Interviewer: The target is a DNA ligase D 3'-phosphoesterase domain-containing protein from Actinomycetes.

Target sequence: MALNEYRRKRRSGRSPEPRGRQRSRRSGKRRREPHFVVQHHAARTDHYDFRLEIDGVLVSWAIPKGPSTSPKDKRMARRTEDHPLEYETFEGVIPEGEYGAGGVIVWDRGTYTNDSDYDMAEGIERGHLSFSLHGEKLQGGYALTRIRRGKDEAWLLVKRKDEDADARRNPVRSRPESVLSGRTLDELS

Starting binder: MEARDWWIMSEYLDRFIREAEEKGLSDEEAIKYVARRGAEVAGKNEDLKEFAREVAEVVYRVLR

Structure prediction before any mutation:
């Protein structure tokens, strides 16, 4: 099951992260646009987690520099374990000693539209996703393209050239706060 | 490849890609440049060297 790796890494029960024991079975899920979330994570290495709702889970990538609004930027994205849908709104401090220890905020979130001819699950298999984000900070077209399969699966996240592209903006720096709480990582205790 | 090594290499590769663009290198020259600079960072880690080469090739042959 897609969440086995997520749960395996969090077996201690000491993490405040949701367990993800129940899959969403709500009919509204099939009739609504899927969600995305970008979380800012102050782990051993500060990074951003980019997650897309696909087939009832959050398919996830770790992006050291975070997403960009410039089509010139090629942002490396390491595929990580799938997360439960409930994780979209997780903010808090993961205790030292636990997997992913450190503070987490929801930096951006919203819905997305699939811009490819094939569904998102097939895009994962093919190694290419094209989608449009409808976030509070990120808007417009993005693509994820796989570089490497296997144990250290890596992708590139690239902003597509469209009306929302802007090489002069750097939202990870200019808008560091949570879209849920308004707090920054530094403000978590 | 360990998660920490991946973080470090990805930061260097982003910088090397930008350097290649600033130098005005052709696509093939940029691949060689980024892969060489990545190999220097990787040291004896053969998997990390291969990762650097794979990134360079995707950037300049697939995405261009």
């Amino acid at each position: 099951m897609a969440l086995n790796e997520y749960r395996r890494k969090r077996r201690s029960g000491r993490s405040p992260e949701p367990r993800g024991r129940q899959r969403s079975r709500r009919s509204g899920k099939r009739r609504r646009e899927p969600h995305f979330v970008v979380q800012h994570h102050a782990a051993r290495t500060d990074h951003y987690d980019f997650r897309l709702e696909i087939d009832g889970v959050l398919v996830s990538w770790a992006i050291p520099k975070g997403p960009s609004t410039s089509p010139k930027d090629k942002r490396m994205a390491r595929r990580t374990e799938d997360h439960p849908l409930e994780y979209e709104t997780f903010e808090g401090v993961i205790p030292e000693g636990e997997y992913g220890a450190g503070g987490v905020i929801v930096w951006d979130r919203g819905t997305y539209t699939n811009d490819s001819d094939y569904d998102m699950a097939e895009g994962i298999e093919r190694g290419h996703l094209s989608f449009s984000l409808h976030g509070e900070k990120l808007q417009g077209g993005y693509a994820l393209t796989r570089i490497r399969r296997g144990k250290d699966e890596a992708w590139l996240l690239v902003k597509r050239k469209d009306e929302d592209a802007d090489a002069r903006r750097n939202p990870v720096r200019s808008r560091p706060e949570s879209v849920l709480s308004g707090r920054t990582l530094d403000e978590l205790s | 490849m360990e998660a920490r090594d991946w973080w470090i290499m990805s930061e260097y590769l982003d910088r090397f890609i930008r350097e290649a663009e600033e130098k005005g290198l052709s696509d093939e020259e940029a691949i060689k440049y980024v892969a060489r600079r990545g190999a220097e960072v990787a040291g004896k880690n053969e998997d990390l060297k291969e990762f650097a080469r794979e990134v360079a090739e995707v950037v300049y042959r697939v995405l261009r």

Designer: All structures and binding outcomes here are computed predictions, not measurements.

Interviewer: The first step is E54D with L63V, in the binder's third helix. Glu54 forms a salt bridge with target Arg148, and Leu63 rests against target Thr145 and Leu156. Is this an upgrade?

Designer: No, a predicted downgrade, with no reliable placement on the target. Both side chains lose a carbon and may fall short of their partners, though either substitution could be responsible.

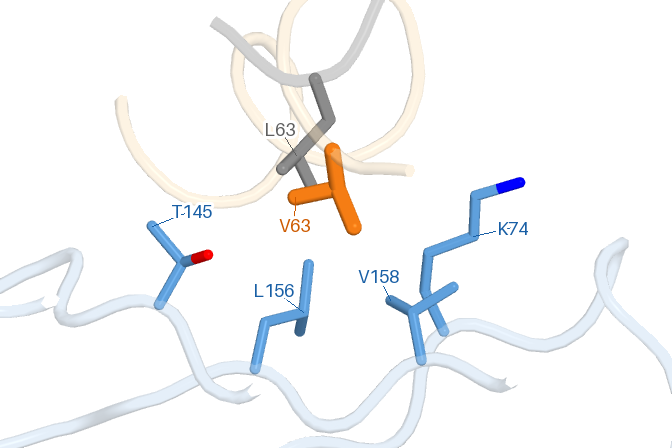
L63V near target Lys74, Thr145 and Leu156, with the old side chain gray, the new one orange and target residues blue. Only one of the repeated predictions is pictured each time, with dashes for its possible hydrogen bonds; the discussion ignores those that don't recur across predictions.

Interviewer: Binder Glu2, in the opening loop, only grazes target Arg78. What happens to binding with E2W?

Designer: It likely goes down. The modelled complex becomes uncertain, which the faint original contact does not explain.

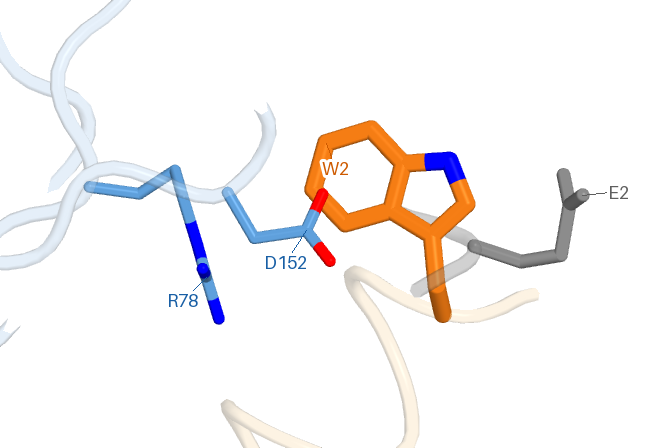
E2W beside target Arg78 and Asp152.

Interviewer: In the binder's first helix, Trp6 lies against target Pro64, Met76, Ala77 and Arg78, while Asp14 pairs with target Lys65. What happens to affinity with W6Y and D14W?

Designer: Predicted affinity falls, and no clear binding arrangement emerges. Tyrosine may cover less of that patch, while tryptophan at 14 replaces a complementary charge with bulk.

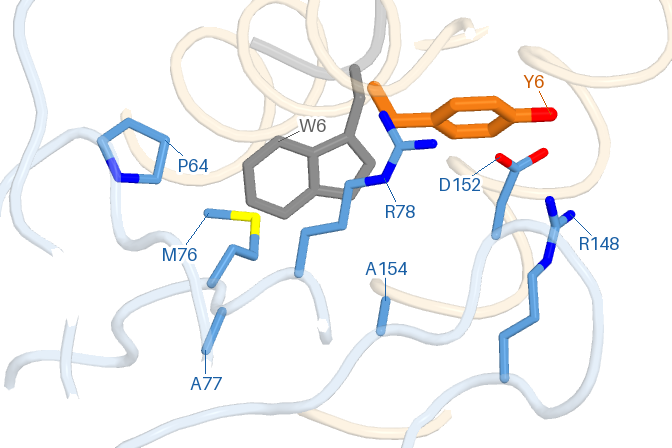
W6Y overlaid on the earlier design's pose, near target Pro64, Met76, Ala77 and Arg78.

Interviewer: Next come D14N and D47E. Binder Asp14 pairs with target Lys65, and Asp47, in the binder's third helix, makes a salt bridge and a backbone hydrogen bond with target Arg148. Does this variant outperform the running best?

Designer: No, it is predicted to underperform, so the starting design stays. Its contacts are uncertain. Asparagine removes a charge and glutamate lengthens a side chain, so either salt bridge might suffer.

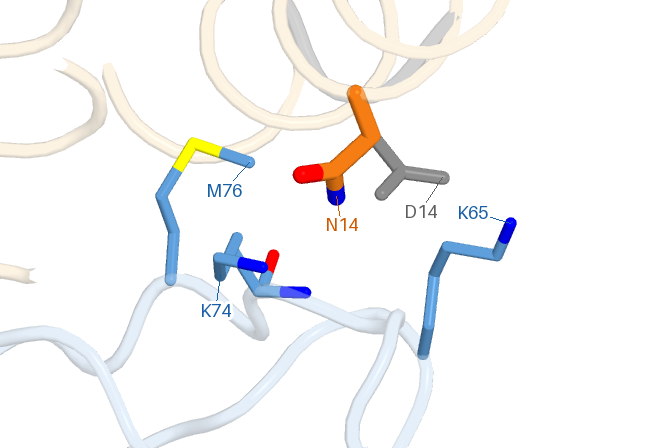
D14N overlaid on the earlier design's pose, near target Lys65, Lys74 and Met76.

Interviewer: Binder Met9, in the first helix, has no consistent target contact. What do you predict for complex formation with M9V?

Designer: It is predicted to be favoured, and M9V joins the running best. Binder Val9 now meets target Met76, and binder Phe51 gains target Met76 and Ile147. Meanwhile, binder Trp7 loses target His47 and Ala62, and binder Ser10 loses target Met76. The smaller side chain may let the helices settle differently around this hydrophobic patch.

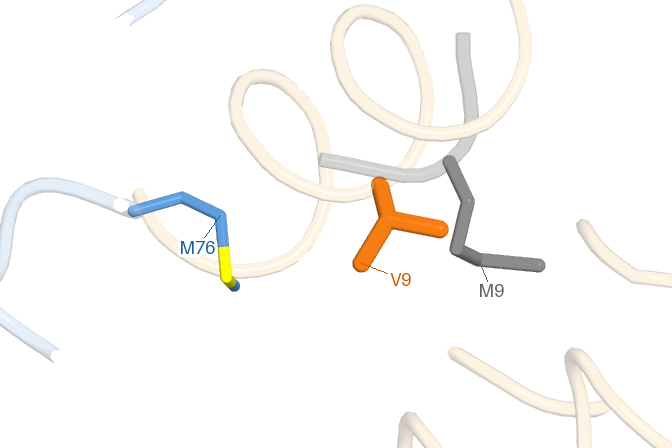
M9V beside target Met76.

Interviewer: Binder Arg4, in the first helix, has no regular partner. Binder Asp14 pairs with target Lys65 but sits near the like charge of target Asp73. Are R4K and D14F a help, a hindrance or neither?

Designer: A large predicted hindrance, leaving no dependable fit. Losing the salt bridge may outweigh any relief from repulsion. Three different replacements for Asp14 have now fared worse, though each had a companion substitution.

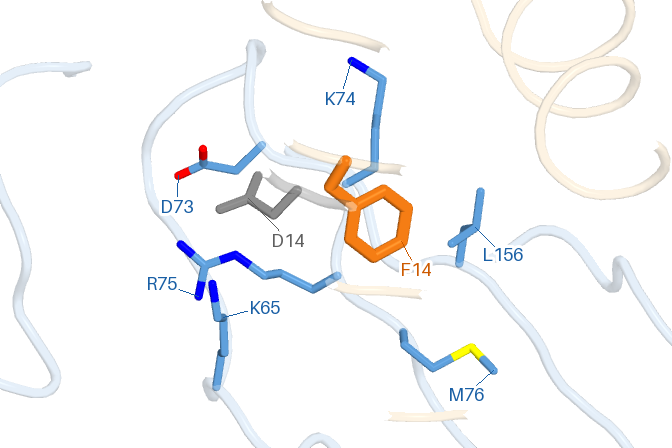
D14F near target Lys65, Asp73, Lys74 and Met76.

Interviewer: Binder Glu2 now has no stable contact, and binder Asp47 pairs with target Arg148, close to target Asp152. Is E2R with D47E an upgrade?

Designer: No, a computed downgrade, with the binder's position unresolved. D47E appears in a second losing pair, hinting that the longer acid fits poorly between those opposite charges.

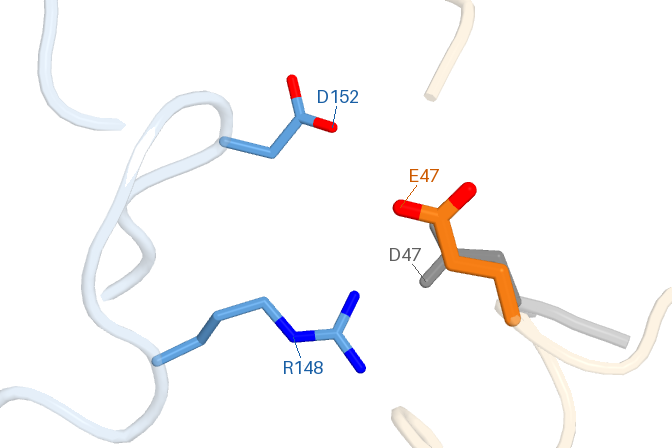
D47E beside target Arg148 and Asp152.

Interviewer: Ser10, in the binder's first helix, nestles against target Pro64 and Lys65. What happens to binding with S10A?

Designer: It likely drops sharply, and no convincing complex forms. Alanine suits helices and removes only the hydroxyl, which suggests that this small polar group matters, although no specific hydrogen bond is evident.

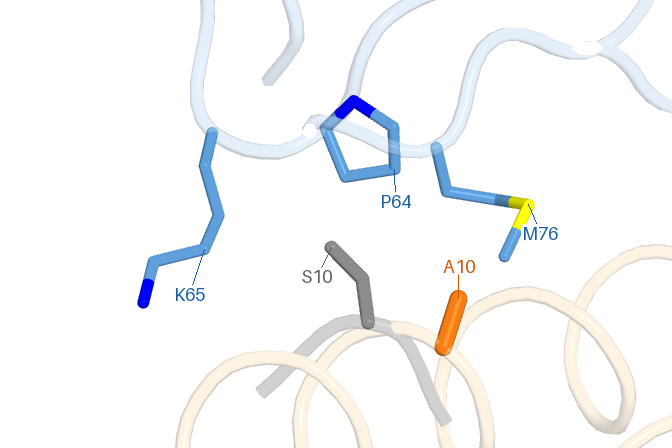
S10A near target Pro64, Lys65 and Met76.

Interviewer: Binder Trp6 now covers target Met76, Arg78, Asp152 and Ala154. Binder Val62, in the third helix, brushes target Thr145. What happens to affinity with W6I and V62T?

Designer: Modelled affinity falls steeply, and the new contacts cannot be trusted. Isoleucine probably cannot replace the broad indole ring, though the more polar threonine may also contribute.

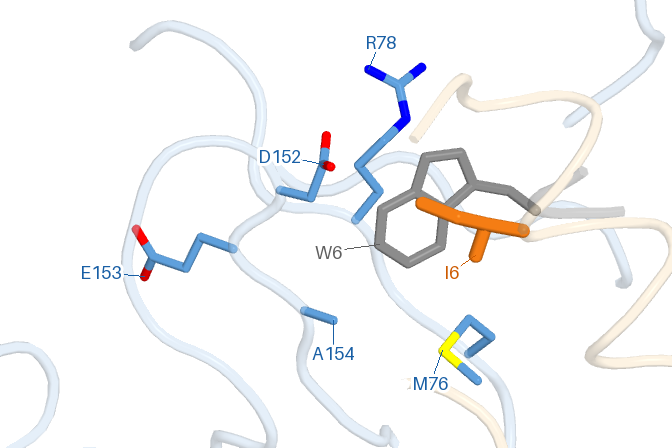
W6I overlaid on the earlier design's pose, near target Met76, Arg78, Asp152 and Ala154.

Interviewer: Now E2R with E50K. Binder Glu2 lacks a steady partner, and binder Glu50, in the third helix, just reaches target Arg148. Does this variant outperform the running best?

Designer: Yes, it is predicted to, and both substitutions carry forward alongside M9V. Binder Arg2 still has no partner and Lys50 only skims target Arg148, so the contacts do not explain the gain.

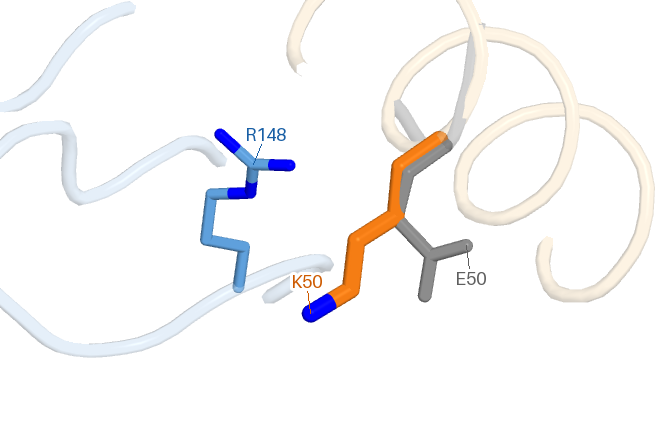
E50K beside target Arg148.

Interviewer: Binder Ser10 sits against target Pro64, Lys65 and Met76, while binder Lys50 skims target Arg148. How should S10L with K50R affect complex formation?

Designer: It is predicted to be strongly disfavoured, with no settled arrangement. Leucine may crowd the site and, like alanine, lacks the hydroxyl. A cost from K50R cannot be excluded.

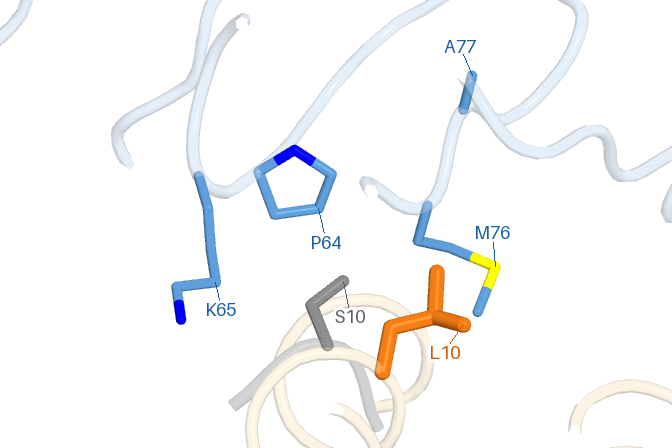
S10L overlaid on the earlier design's pose, near target Pro64, Lys65 and Met76.

Interviewer: Binder Glu54 pairs with target Arg148, and binder Leu63 leans on target Lys74 and Thr145. What is your verdict on E54D with L63E?

Designer: A major hindrance to predicted binding, with no reliable docking. The shorter acid may miss its partner, while a charge at 63 probably suits the packing less than leucine does, even beside a lysine.

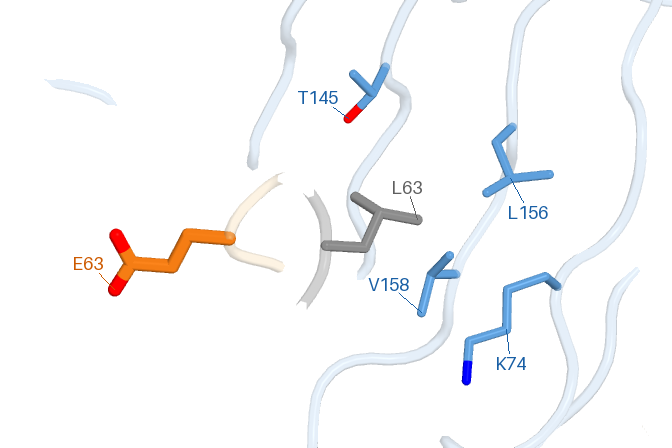
L63E near target Lys74, Thr145 and Leu156.

Interviewer: Binder Met1, in the opening loop, touches target Asp152 and makes a backbone hydrogen bond to it. Binder Asp47 still pairs with target Arg148. Is M1L with D47L an upgrade?

Designer: No, a predicted downgrade. Binder Leu1 preserves both interactions, but Leu47 loses the salt bridge and hardly reaches target Arg148. That loss seems the likelier cause.

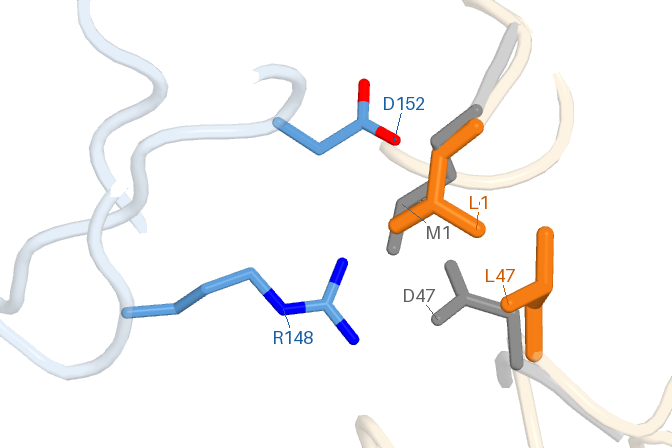
M1L and D47L with target Arg148 and Asp152.

Interviewer: Binder Met1 has those same contacts with target Asp152, and Ile17, in the binder's first helix, grazes target Lys74. What happens to binding with M1F and I17L?

Designer: It likely goes up greatly, and both enter the running best. Binder Phe1 keeps the packing and backbone hydrogen bond, while Leu17 now rests against target Lys74. Leucine's different branching may fit the lysine's hydrocarbon stem better, but neither substitution is tested alone.

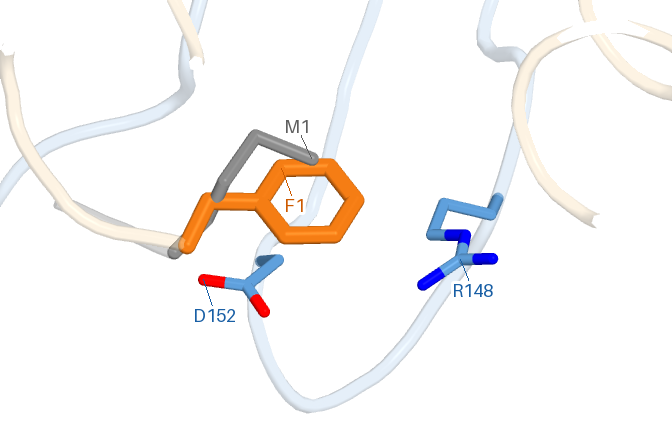
M1F near target Arg148 and Asp152.

Interviewer: In the binder's first helix, Arg18 has no lasting contact and Glu21 forms a salt bridge with target Lys72. What happens to affinity with R18Q and E21P?

Designer: Predicted affinity falls sharply. Binder Gln18 hydrogen-bonds to target Asp73, binder Asp14 gains a salt bridge to target Arg75, and binder Val9 regains a contact with target Met76 that had lapsed. However, the bridge to target Lys72 disappears, and binder Leu63 leaves target Lys74. Those losses, and proline's tendency to disrupt helices, probably outweigh the gains.

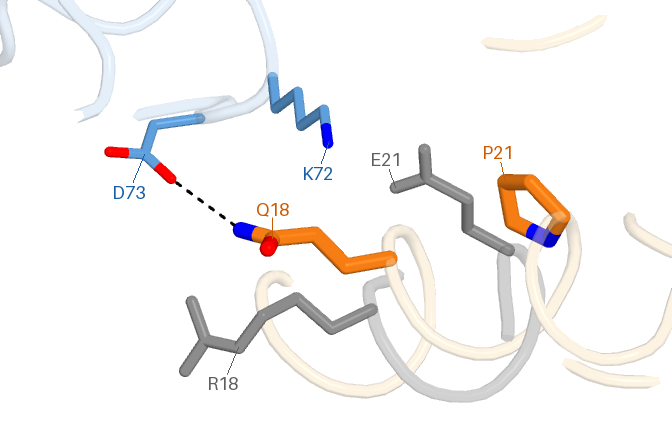
R18Q and E21P with target Lys72 and Asp73.

Interviewer: Binder Leu17 rests on target Lys74, and binder Val58, in the third helix, on target Ile147. Does L17Y with V58F outperform the running best?

Designer: No, it is expected to underperform badly, and its placement is unclear. One or both aromatic rings may be too bulky for sites that accommodate aliphatic side chains.

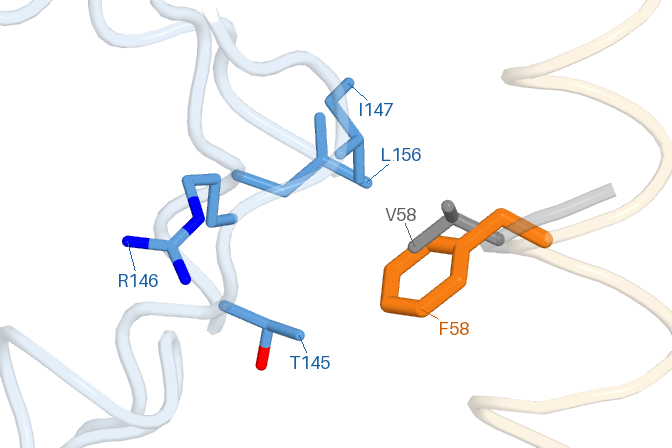
V58F near target Thr145, Arg146, Ile147 and Leu156.

Interviewer: Which design is best overall?

Designer: The one carrying M1F, E2R, M9V, I17L and E50K, predicted to bind far better than the start.

Final sequence: FRARDWWIVSEYLDRFLREAEEKGLSDEEAIKYVARRGAEVAGKNEDLKKFAREVAEVVYRVLR

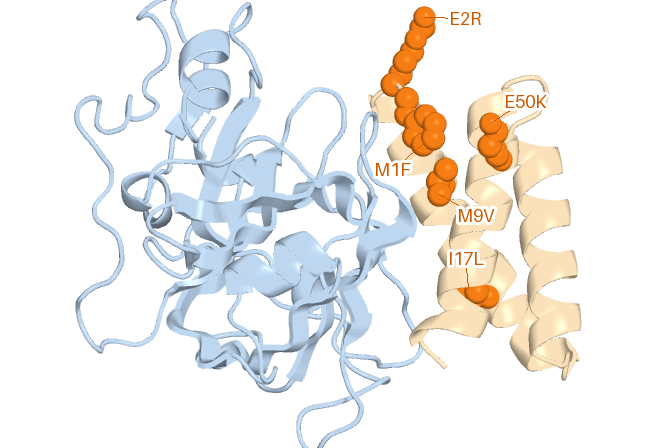
The final complex, with the target pale blue, the binder pale orange and side chains that differ from the start as orange spheres.

Interviewer: What does this target want from a binder?

Designer: The predictions favour a hydrophobic face bordered by acids. Binder Trp6 and Phe51 cover target Met76 and Ala154, binder Trp7 meets target Thr45 and Pro64, and binder Val55 and Val58 sit on target Ile147. Binder Leu13, Leu17, Val59 and Leu63 supply aliphatic packing around target Lys74. The binder's Asp14 and Glu21 pair with target Lys65 and Lys72 respectively, and its Asp47 and Glu54 with target Arg148.

Single substitutions support serine over alanine at binder position 10 and valine over methionine at 9, and argue against tryptophan at 2. Binder Phe1 with Leu17, and Arg2 with Lys50, are supported only as pairs. With the same caution about paired changes, the predictions favour keeping the charge and length of the salt-bridging acids and retaining binder Trp6 and Leu63, while avoiding aromatics at 17 and 58 and proline at 21.